# Shaping a minibinder for a Brassica S-protein homolog

The target is an S-protein homolog from Brassica cretica, possibly a single domain: MNRFSCFLFAIVLCVGLGNSKLFERNLIQFRNSLGPENVLTVFFRLNEHDQGYHHLNQGQVYDLLFWDSFFSNKAYCALWQGNGRQKYHAYFLAYKTGGRHFDKKNFWDCREDGIYFTHGKEIPKLENRWIPF

The starting binder has 88 residues: DDYELFFDNSSDQFFNMTKKEVSKSLSEGEKITESEMLLALAILLKIMNMIIDRVEKEDPEIAKKLRKKKEEKYSEMKKYLDEVAKNQ

Computed backbone of the complex, before any changes:
């Protein structure tokens, strides 16, 4: 059995083992917890699929409900904010299937001092910092 | 919507994984057989049909849209594999 046949056989096993997790939804939430009149812009991409740009006023959230693919998901985000002279951005991995820090409910809370992540009901942790530009 | 994202994400991932593995096999001097190409297409159809069958029960109009997408994605993969067969 050659390399490509081994690959195809492995995929057949993955698809044939289909489980309830493949049909469960995940939540990724972005919240604008910045100061007054500071609009948060969120760009989000799940694997190769852009979910567009979303502009959040203070206190607003953007929720993405999605299904894991039959295989794996990686979701990258780009964030922009700044209501004065100085502007800020961040770019990071917001979700990955099987990552120990991610679960069914994944919350990204965007604050003035950084970007905090909450996994389920756990205490928020500072995971990413704003980069001036 | 979320059903279309699930369908596209799953089928496109398989196609992208297939392209990577084909490229890797060819770079190592192996050829892709007709049986392997047919199996790859069958797997793509299985993935797409599993999702469409699930969606049909909840939103027949989305399922109809996904069936049209299924034909397009199958054609794209077949075209890719035909080109591989021609060039290997």
């Amino acid at each position: 059995m050659n390399r490509f046949s081994c690959f195809l056989f492995a995929i057949v096993l993955c698809v044939g083992l289909g489980n309830s997790k493949l049909f469960e939804r995940n939540l990724i939430q972005f919240r604008n917890s910045l100061g007054p009149e500071n609009v948060l812009t969120v760009f989000f991409r799940l694997n190769e699929h852009d979910q567009g740009y979303h502009h959040l006023n203070q206190g607003q959230v953007y929720d993405l409900l999605f299904w894991d693919s039959f295989f794996s998901n990686k979701a990258y985000c780009a964030l922009w904010q700044g209501n004065g002279r100085q502007k800020y951005h961040a770019y990071f991995l917001a979700y990955k299937t099987g990552g120990r820090h991610f679960d069914k409910k994944n919350f990204w809370d965007c604050r003035e001092d950084g970007i905090y992540f909450t996994h389920g009901k756990e205490i928020p942790k500072l995971e990413n910092r704003w980069i001036p530009f | 919507d979320d059903y279309e994202l699930f369908f596209d994400n799953s089928s496109d991932q398989f196609f992208n994984m297939t392209k990577k593995e084909v490229s890797k096999s060819l770079s190592e001097g192996e050829k892709i057989t007709e049986s392997e190409m047919l199996l790859a297409l069958a797997i793509l159809l299985k993935i797409m049909n599993m999702i469409i069958d699930r969606v049909e029960k909840e939103d027949p109009e989305i399922a109809k849209k996904l069936r049209k997408k299924k034909e397009e994605k199958y054609s794209e993969m077949k075209k890719y594999l035909d080109e591989v067969a021609k060039n290997q």

The site spans a target helix bearing Phe4, Phe7 and Leu8, strand residues including Arg25, His49 and Trp67, and a loop containing Ser69, Phe70 and Phe71. Two binder helices lie against it.

All structures and binding effects here are computed, not measured. Each trial swaps binder residues in the reference, the best design so far.

## 1. Asp12Tyr

In the binder's first helix, Asp12 hydrogen-bonds to target His49. What does Asp12Tyr do?

Predicted affinity decreases. Tyrosine rests against target Glu48 instead, and binder Asn9 loses its bond to target Asn73, suggesting that the ring disturbs nearby polar contacts.

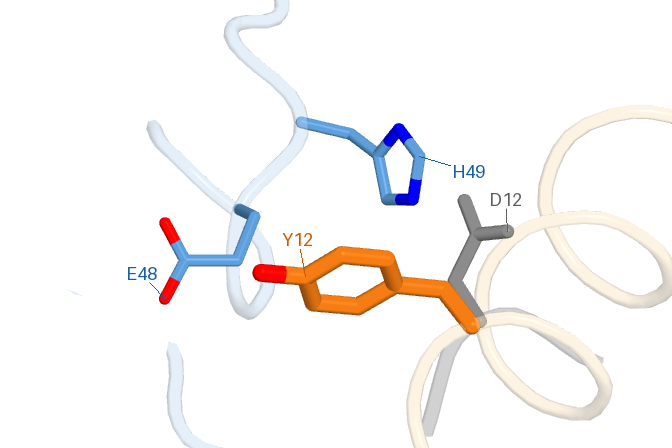
Asp12Tyr is shown with target Glu48 and His49, the old side chain gray, the new orange and the target's residues blue. Dashes in these pictures mark polar contacts in a single prediction; a bond that most other predictions lack is treated as absent in the text.

## 2. Glu36Gln

Glu36, in the second helix, hydrogen-bonds to target Asn2 and Ser5 and touches Phe4. Does removing its charge with Glu36Gln matter?

Predicted binding hardly moves, and the reference stays. Glutamine keeps those contacts and adds target Leu8, so the charge seems dispensable.

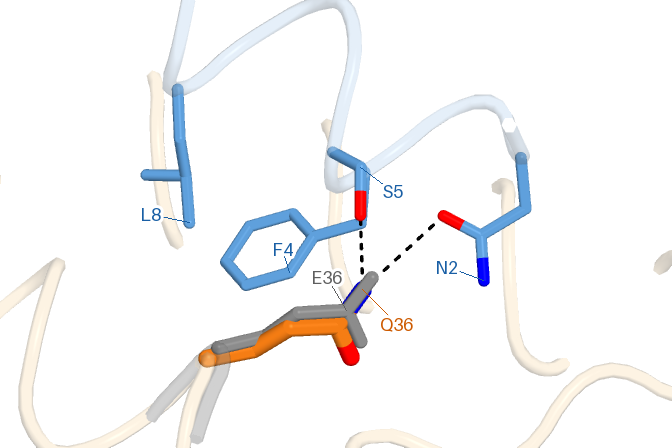
Glu36Gln appears with target Asn2, Phe4, Ser5 and Leu8.

## 3. Leu5Tyr, Ala40Val, Arg54Tyr

Leu5 meets target Leu46, His49 and Gln51; Ala40 grazes target Phe4 and Leu8; Arg54 touches target Phe23. How do Leu5Tyr, Ala40Val and Arg54Tyr fare together?

They underperform in silico. Val40 packs more closely and Tyr54 keeps its partner, but Tyr5 loses target Gln51. No single swap can be blamed.

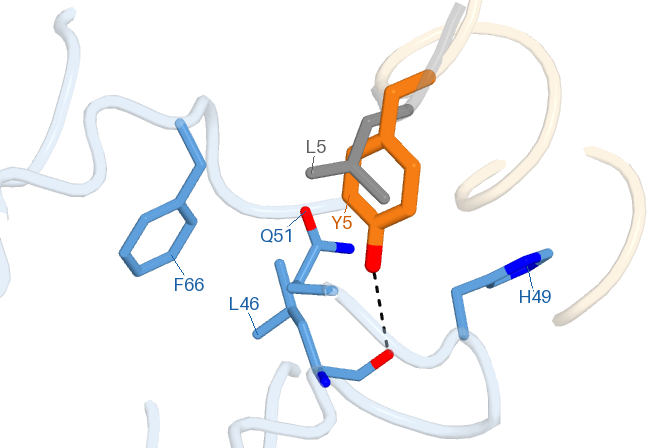
Leu5Tyr appears with target Leu46, His49, Gln51 and Phe66.

## 4. Asp2Glu, Ser10Asn

In the first helix, Asp2 forms a salt bridge with target Arg25 and touches Trp67, while Ser10 hydrogen-bonds to the target's Phe70 backbone. What follows from Asp2Glu and Ser10Asn?

Predicted affinity increases, making this the reference. Those contacts persist, while Glu2 adds target Leu65 and Asn10 settles against target Ser69 and Phe70. Extra reach at either position may explain the gain.

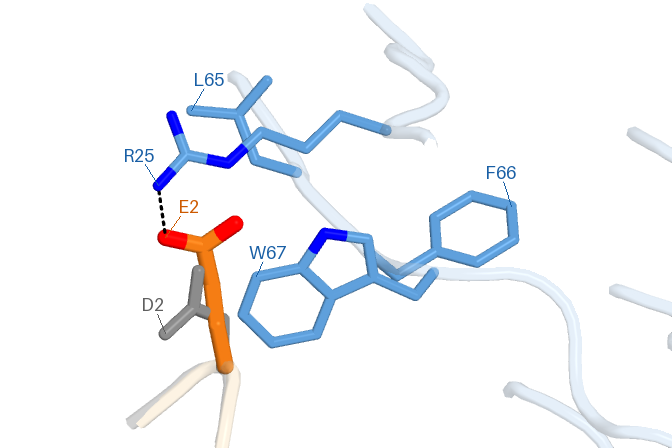
Asp2Glu appears with target Arg25, Leu65, Phe66 and Trp67.

## 5. Gln13Asn, Phe14Met, Glu21Arg

Gln13 hydrogen-bonds to target Ser69 and the Ser72 backbone. Phe14 touches target Phe7, Leu8, Ile11 and Phe71, and Glu21 meets target Phe4 and Phe7. What about Gln13Asn, Phe14Met and Glu21Arg?

The combination is predicted to diminish binding. Arg21 adds target Arg3, but Met14 loses target Phe7 and Leu8. Asn13 makes neither hydrogen bond, probably being too short.

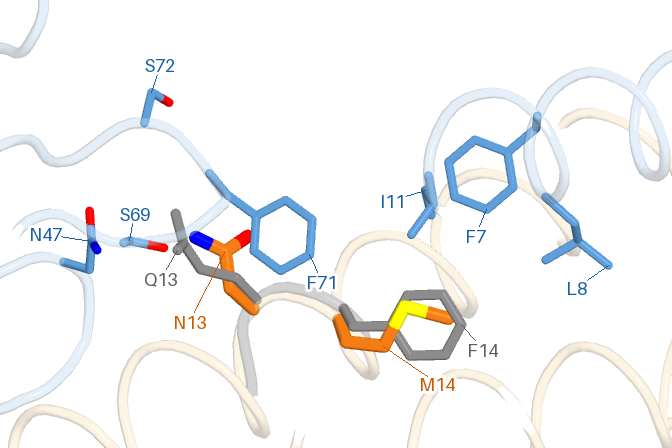
Gln13Asn and Phe14Met appear with target Phe7, Leu8, Ser69, Phe71 and Ser72.

## 6. Gln13Tyr

Besides making those bonds, Gln13 lies against target Phe71. How does Gln13Tyr alone compare?

It is inferior by the score. Tyrosine keeps that packing but forfeits both bonds, again suggesting that glutamine's length and amide suit the target loop.

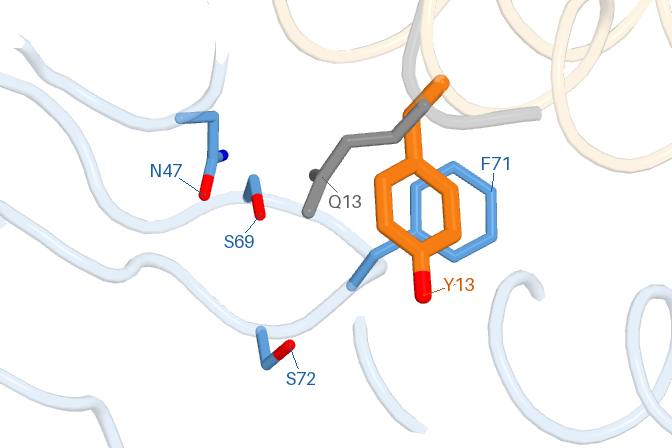
Gln13Tyr appears with target Asn47, Ser69, Phe71 and Ser72.

## 7. Ile43Val

Ile43, on the second helix, contacts target Leu8 and Val12. What happens when Ile43Val trims one carbon?

Predicted affinity holds about level, and the swap is not kept. Valine only brushes target Ile11 and Val12, so close packing here appears optional.

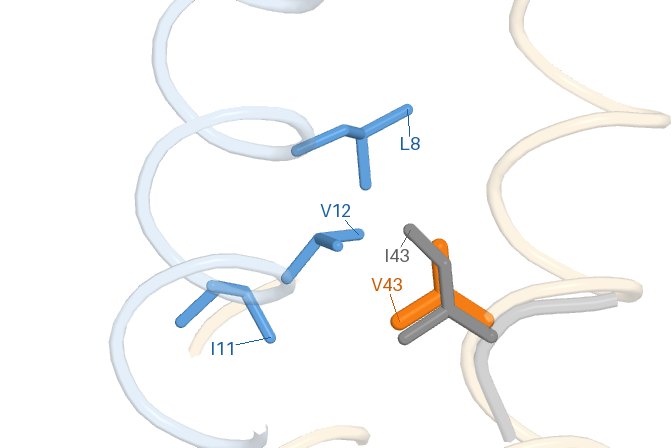
Ile43Val appears with target Leu8, Ile11 and Val12.

## 8. Met50Leu

Further along, Met50 reaches target Val15 and Asn19. Does branching the side chain with Met50Leu change anything?

The designs roughly tie in silico, so methionine stays. Leucine scarcely reaches either partner, implying that those contacts contribute little.

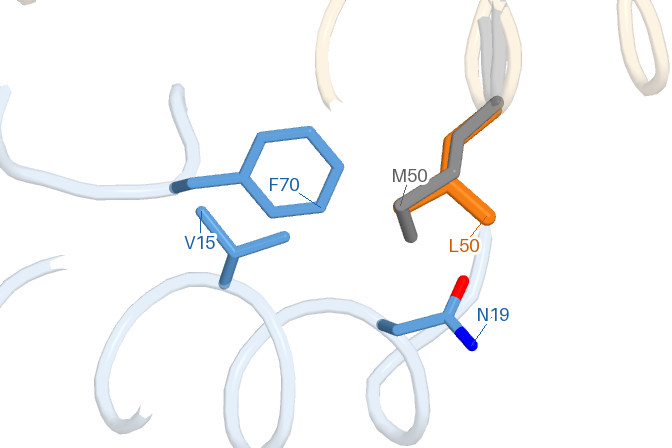
Met50Leu appears with target Val15, Asn19 and Phe70.

## 9. Phe6Trp, Glu36Trp, Ile47Glu

Phe6 touches target Leu22, Phe23, Trp67 and Asp68; Glu36 bonds to target Asn2 and Ser5; Ile47 meets target Val15, Phe70 and Phe71. Where do Phe6Trp, Glu36Trp and Ile47Glu lead?

Computed binding is much the same, and the reference stands. Trp36 trades hydrogen bonds for packing across target Phe4, Ser5, Leu8 and Phe9. Trp6 bonds to the target's Asp68 backbone but leaves Phe23, and Glu47 loses target Val15. Gains and losses may cancel.

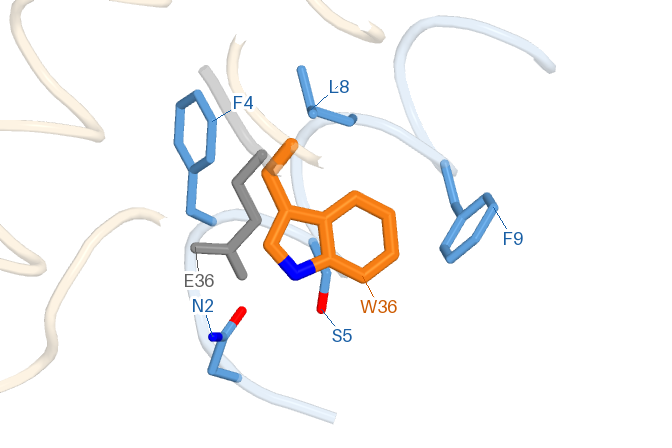
Glu36Trp appears with target Asn2, Phe4, Ser5, Leu8 and Phe9.

## 10. Phe6Met, Phe14Trp

Phe6 sits against target Trp67 and its neighbors, while Phe14 bridges the target's helix and Phe71. What comes of Phe6Met with Phe14Trp?

The pair is expected to hurt. Met6 loses target Leu22 and Asp68. Trp14 keeps its partners, but binder Ile47 and Met50 both leave target Val15, perhaps because the larger ring crowds them.

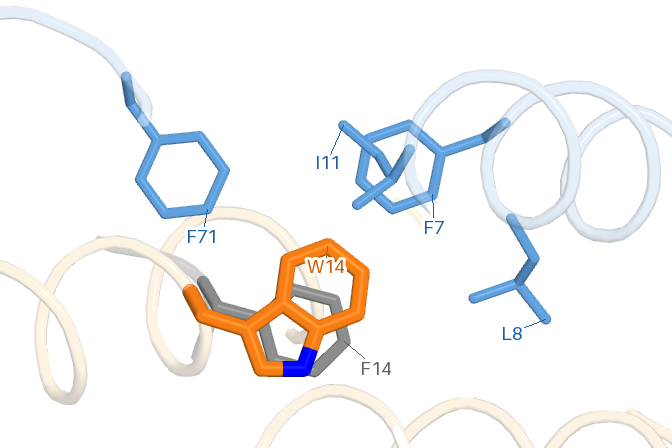
Phe14Trp appears with target Phe7, Leu8, Ile11 and Phe71.

## 11. Asp12Ser, Arg54Phe

Asp12 bonds to target His49, and Arg54 leans on target Phe23. How do Asp12Ser and Arg54Phe perform?

Predicted binding is essentially unchanged, and neither is kept. Ser12 loses the bond, while Phe54 adds target Trp67. Either that bond matters little or the new packing compensates.

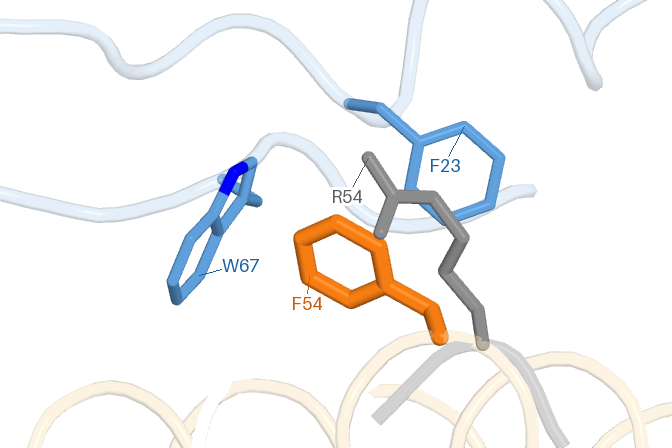
Arg54Phe appears with target Phe23 and Trp67.

## 12. Phe14Leu

Phe14 lies among target Phe7, Leu8, Ile11 and Phe71. What if Phe14Leu removes its ring?

The result is about even by the score, and phenylalanine remains. Leucine holds only target Ile11 and Phe71, so a smaller hydrophobic group apparently suffices.

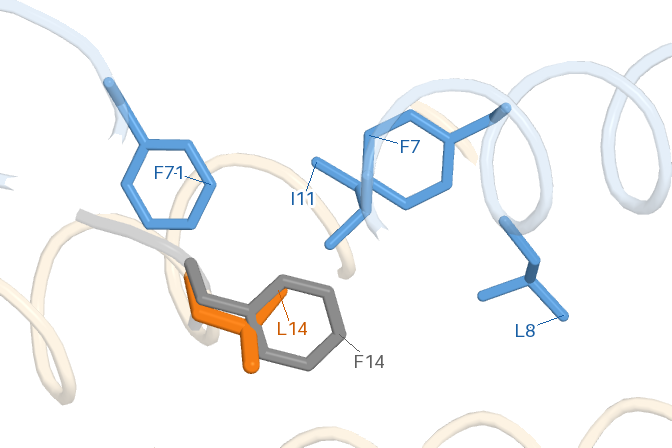
Phe14Leu appears with target Phe7, Leu8, Ile11 and Phe71.

## 13. Ile47Trp, Met50Thr

Ile47 contacts target Val15, Phe70 and Phe71, and Met50 contacts target Val15 and Asn19. What does redistributing bulk through Ile47Trp and Met50Thr do?

Predicted affinity decreases. Trp47 adds target Ile11, but Thr50 has no lasting contact, and binder Ile51 loses target Phe70. The large ring may displace neighboring packing, though the swaps are not separated.

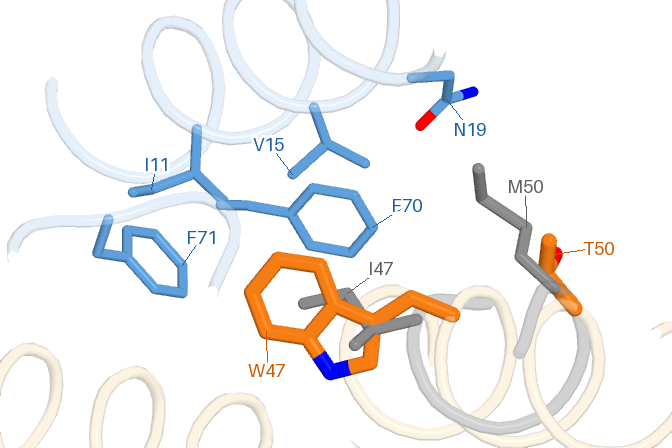
Ile47Trp and Met50Thr appear with target Ile11, Val15, Asn19, Phe70 and Phe71.

## 14. Glu21Asp

Glu21, in the first helix, rests on target Phe4 and Phe7. Does shortening it with Glu21Asp matter?

The swap is predicted to boost binding and enters the reference. Asp21 keeps both partners and adds target Arg3, whose positive charge may suit it. Binder Asn10 and Glu30 also gain hydrogen bonds, to target Ser69 and the Arg3 backbone respectively.

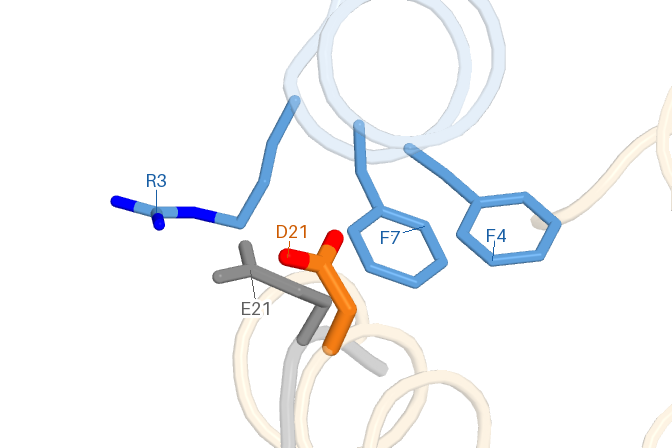
Glu21Asp appears with target Arg3, Phe4 and Phe7.

## 15. Glu36Val

Glu36 still bonds to target Asn2 and Ser5 and touches Phe4. How does the hydrophobic swap Glu36Val fare?

Predicted affinity decreases sharply. Valine touches only target Phe4, apparently too short to replace the lost hydrogen bonds with new packing.

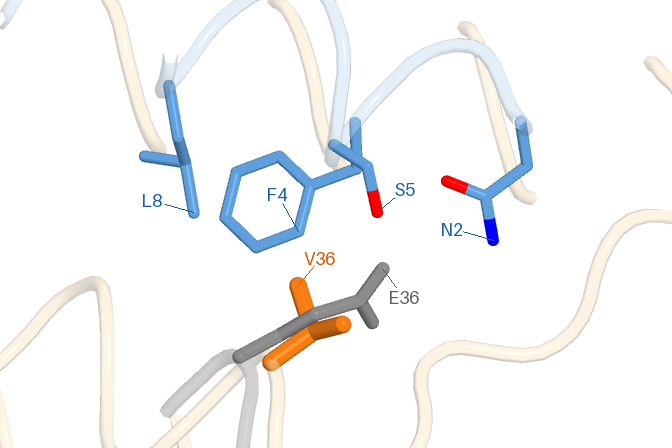
Glu36Val appears with target Asn2, Phe4, Ser5 and Leu8.

## 16. Phe6Ala, Asp21Glu, Glu36Leu

Phe6 now touches target Phe23 and Trp67; Asp21 meets target Arg3, Phe4 and Phe7; Glu36 bonds to target Asn2 and Ser5. What do Phe6Ala, Asp21Glu and Glu36Leu yield?

This design outperforms the reference in silico and replaces it. Ala6 retains only target Trp67, Glu21 gives up target Arg3, and Leu36 spreads over target Phe4, Ser5 and Leu8. Leucine plausibly supplies packing that valine could not, but the credit belongs to the set.

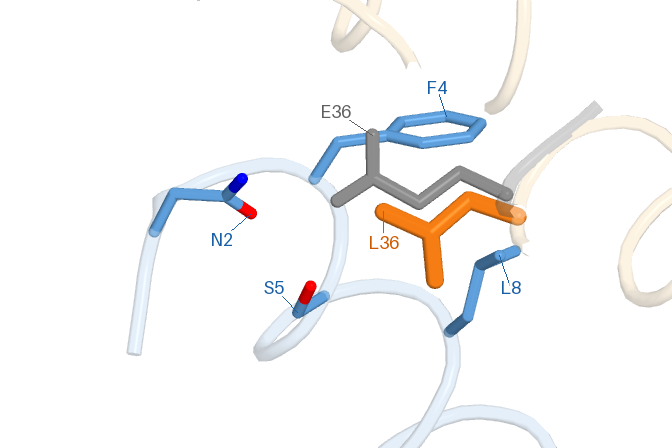
Glu36Leu appears with target Asn2, Phe4, Ser5 and Leu8.

## 17. Leu36Phe, Leu39Glu

Leu36 covers target Phe4, Ser5 and Leu8, sharing the last with binder Leu39. What about Leu36Phe with Leu39Glu?

Together they are expected to hurt. Phe36 loses target Ser5, Glu39 sets a charge beside the target's nonpolar Leu8, and binder Thr18 and Val22 leave target Phe4. Bulk, charge or both could be responsible.

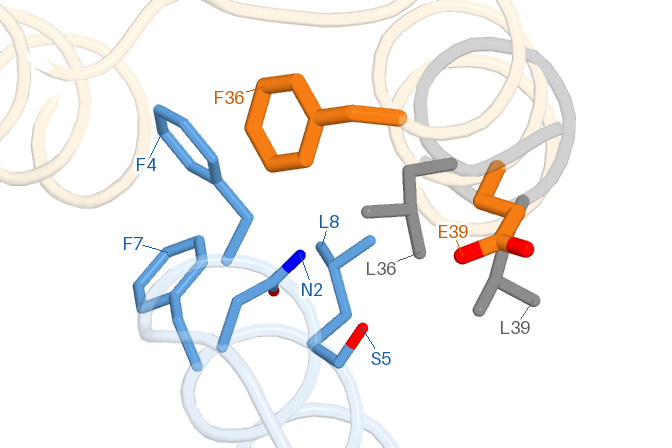
Leu36Phe and Leu39Glu appear with target Asn2, Phe4, Ser5, Phe7 and Leu8.

## 18. Ile51Asp

Ile51, on the second helix, presses against target Phe70. What does Ile51Asp bring?

It is far inferior by the score. Aspartate hardly meets the ring, and probably pays a price for holding a charge near a hydrophobic surface.

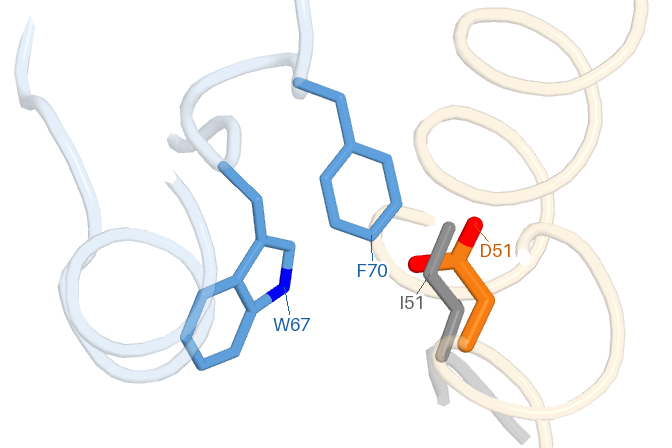
Ile51Asp appears with target Trp67 and Phe70.

## What the target wants

The best design comes from trial 16. It carries Asp2Glu, Phe6Ala, Ser10Asn and Glu36Leu, and far outperforms the start in silico.

Its sequence is: DEYELAFDNNSDQFFNMTKKEVSKSLSEGEKITESLMLLALAILLKIMNMIIDRVEKEDPEIAKKLRKKKEEKYSEMKKYLDEVAKNQ

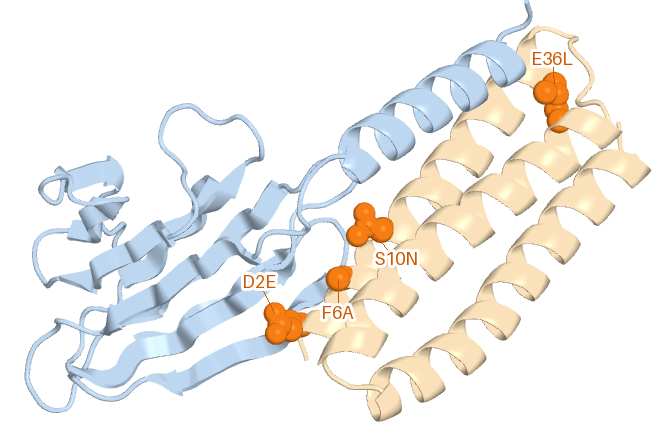
The final complex shows the target pale blue, the binder pale orange and side chains that differ from the start as orange spheres.

The predictions favor hydrophobic binder residues against the target's helix and aromatic loop: Leu36 and Leu39 by target Leu8, phenylalanine or leucine at 14 by target Phe71, and Ile47 and especially Ile51 on target Phe70. Position 36 seems to need enough reach either to hydrogen-bond or to pack broadly, whereas position 6 can be small in the final combination.

They also favor polar side chains long enough to meet their partners: Glu2 for target Arg25, and Asn10 and Gln13 for the loop around target Ser69. Binder positions 43 and 50 tolerate conservative swaps. Predicted binding argues most strongly against valine at 36 and aspartate at 51, and also against tyrosine at 12 or 13.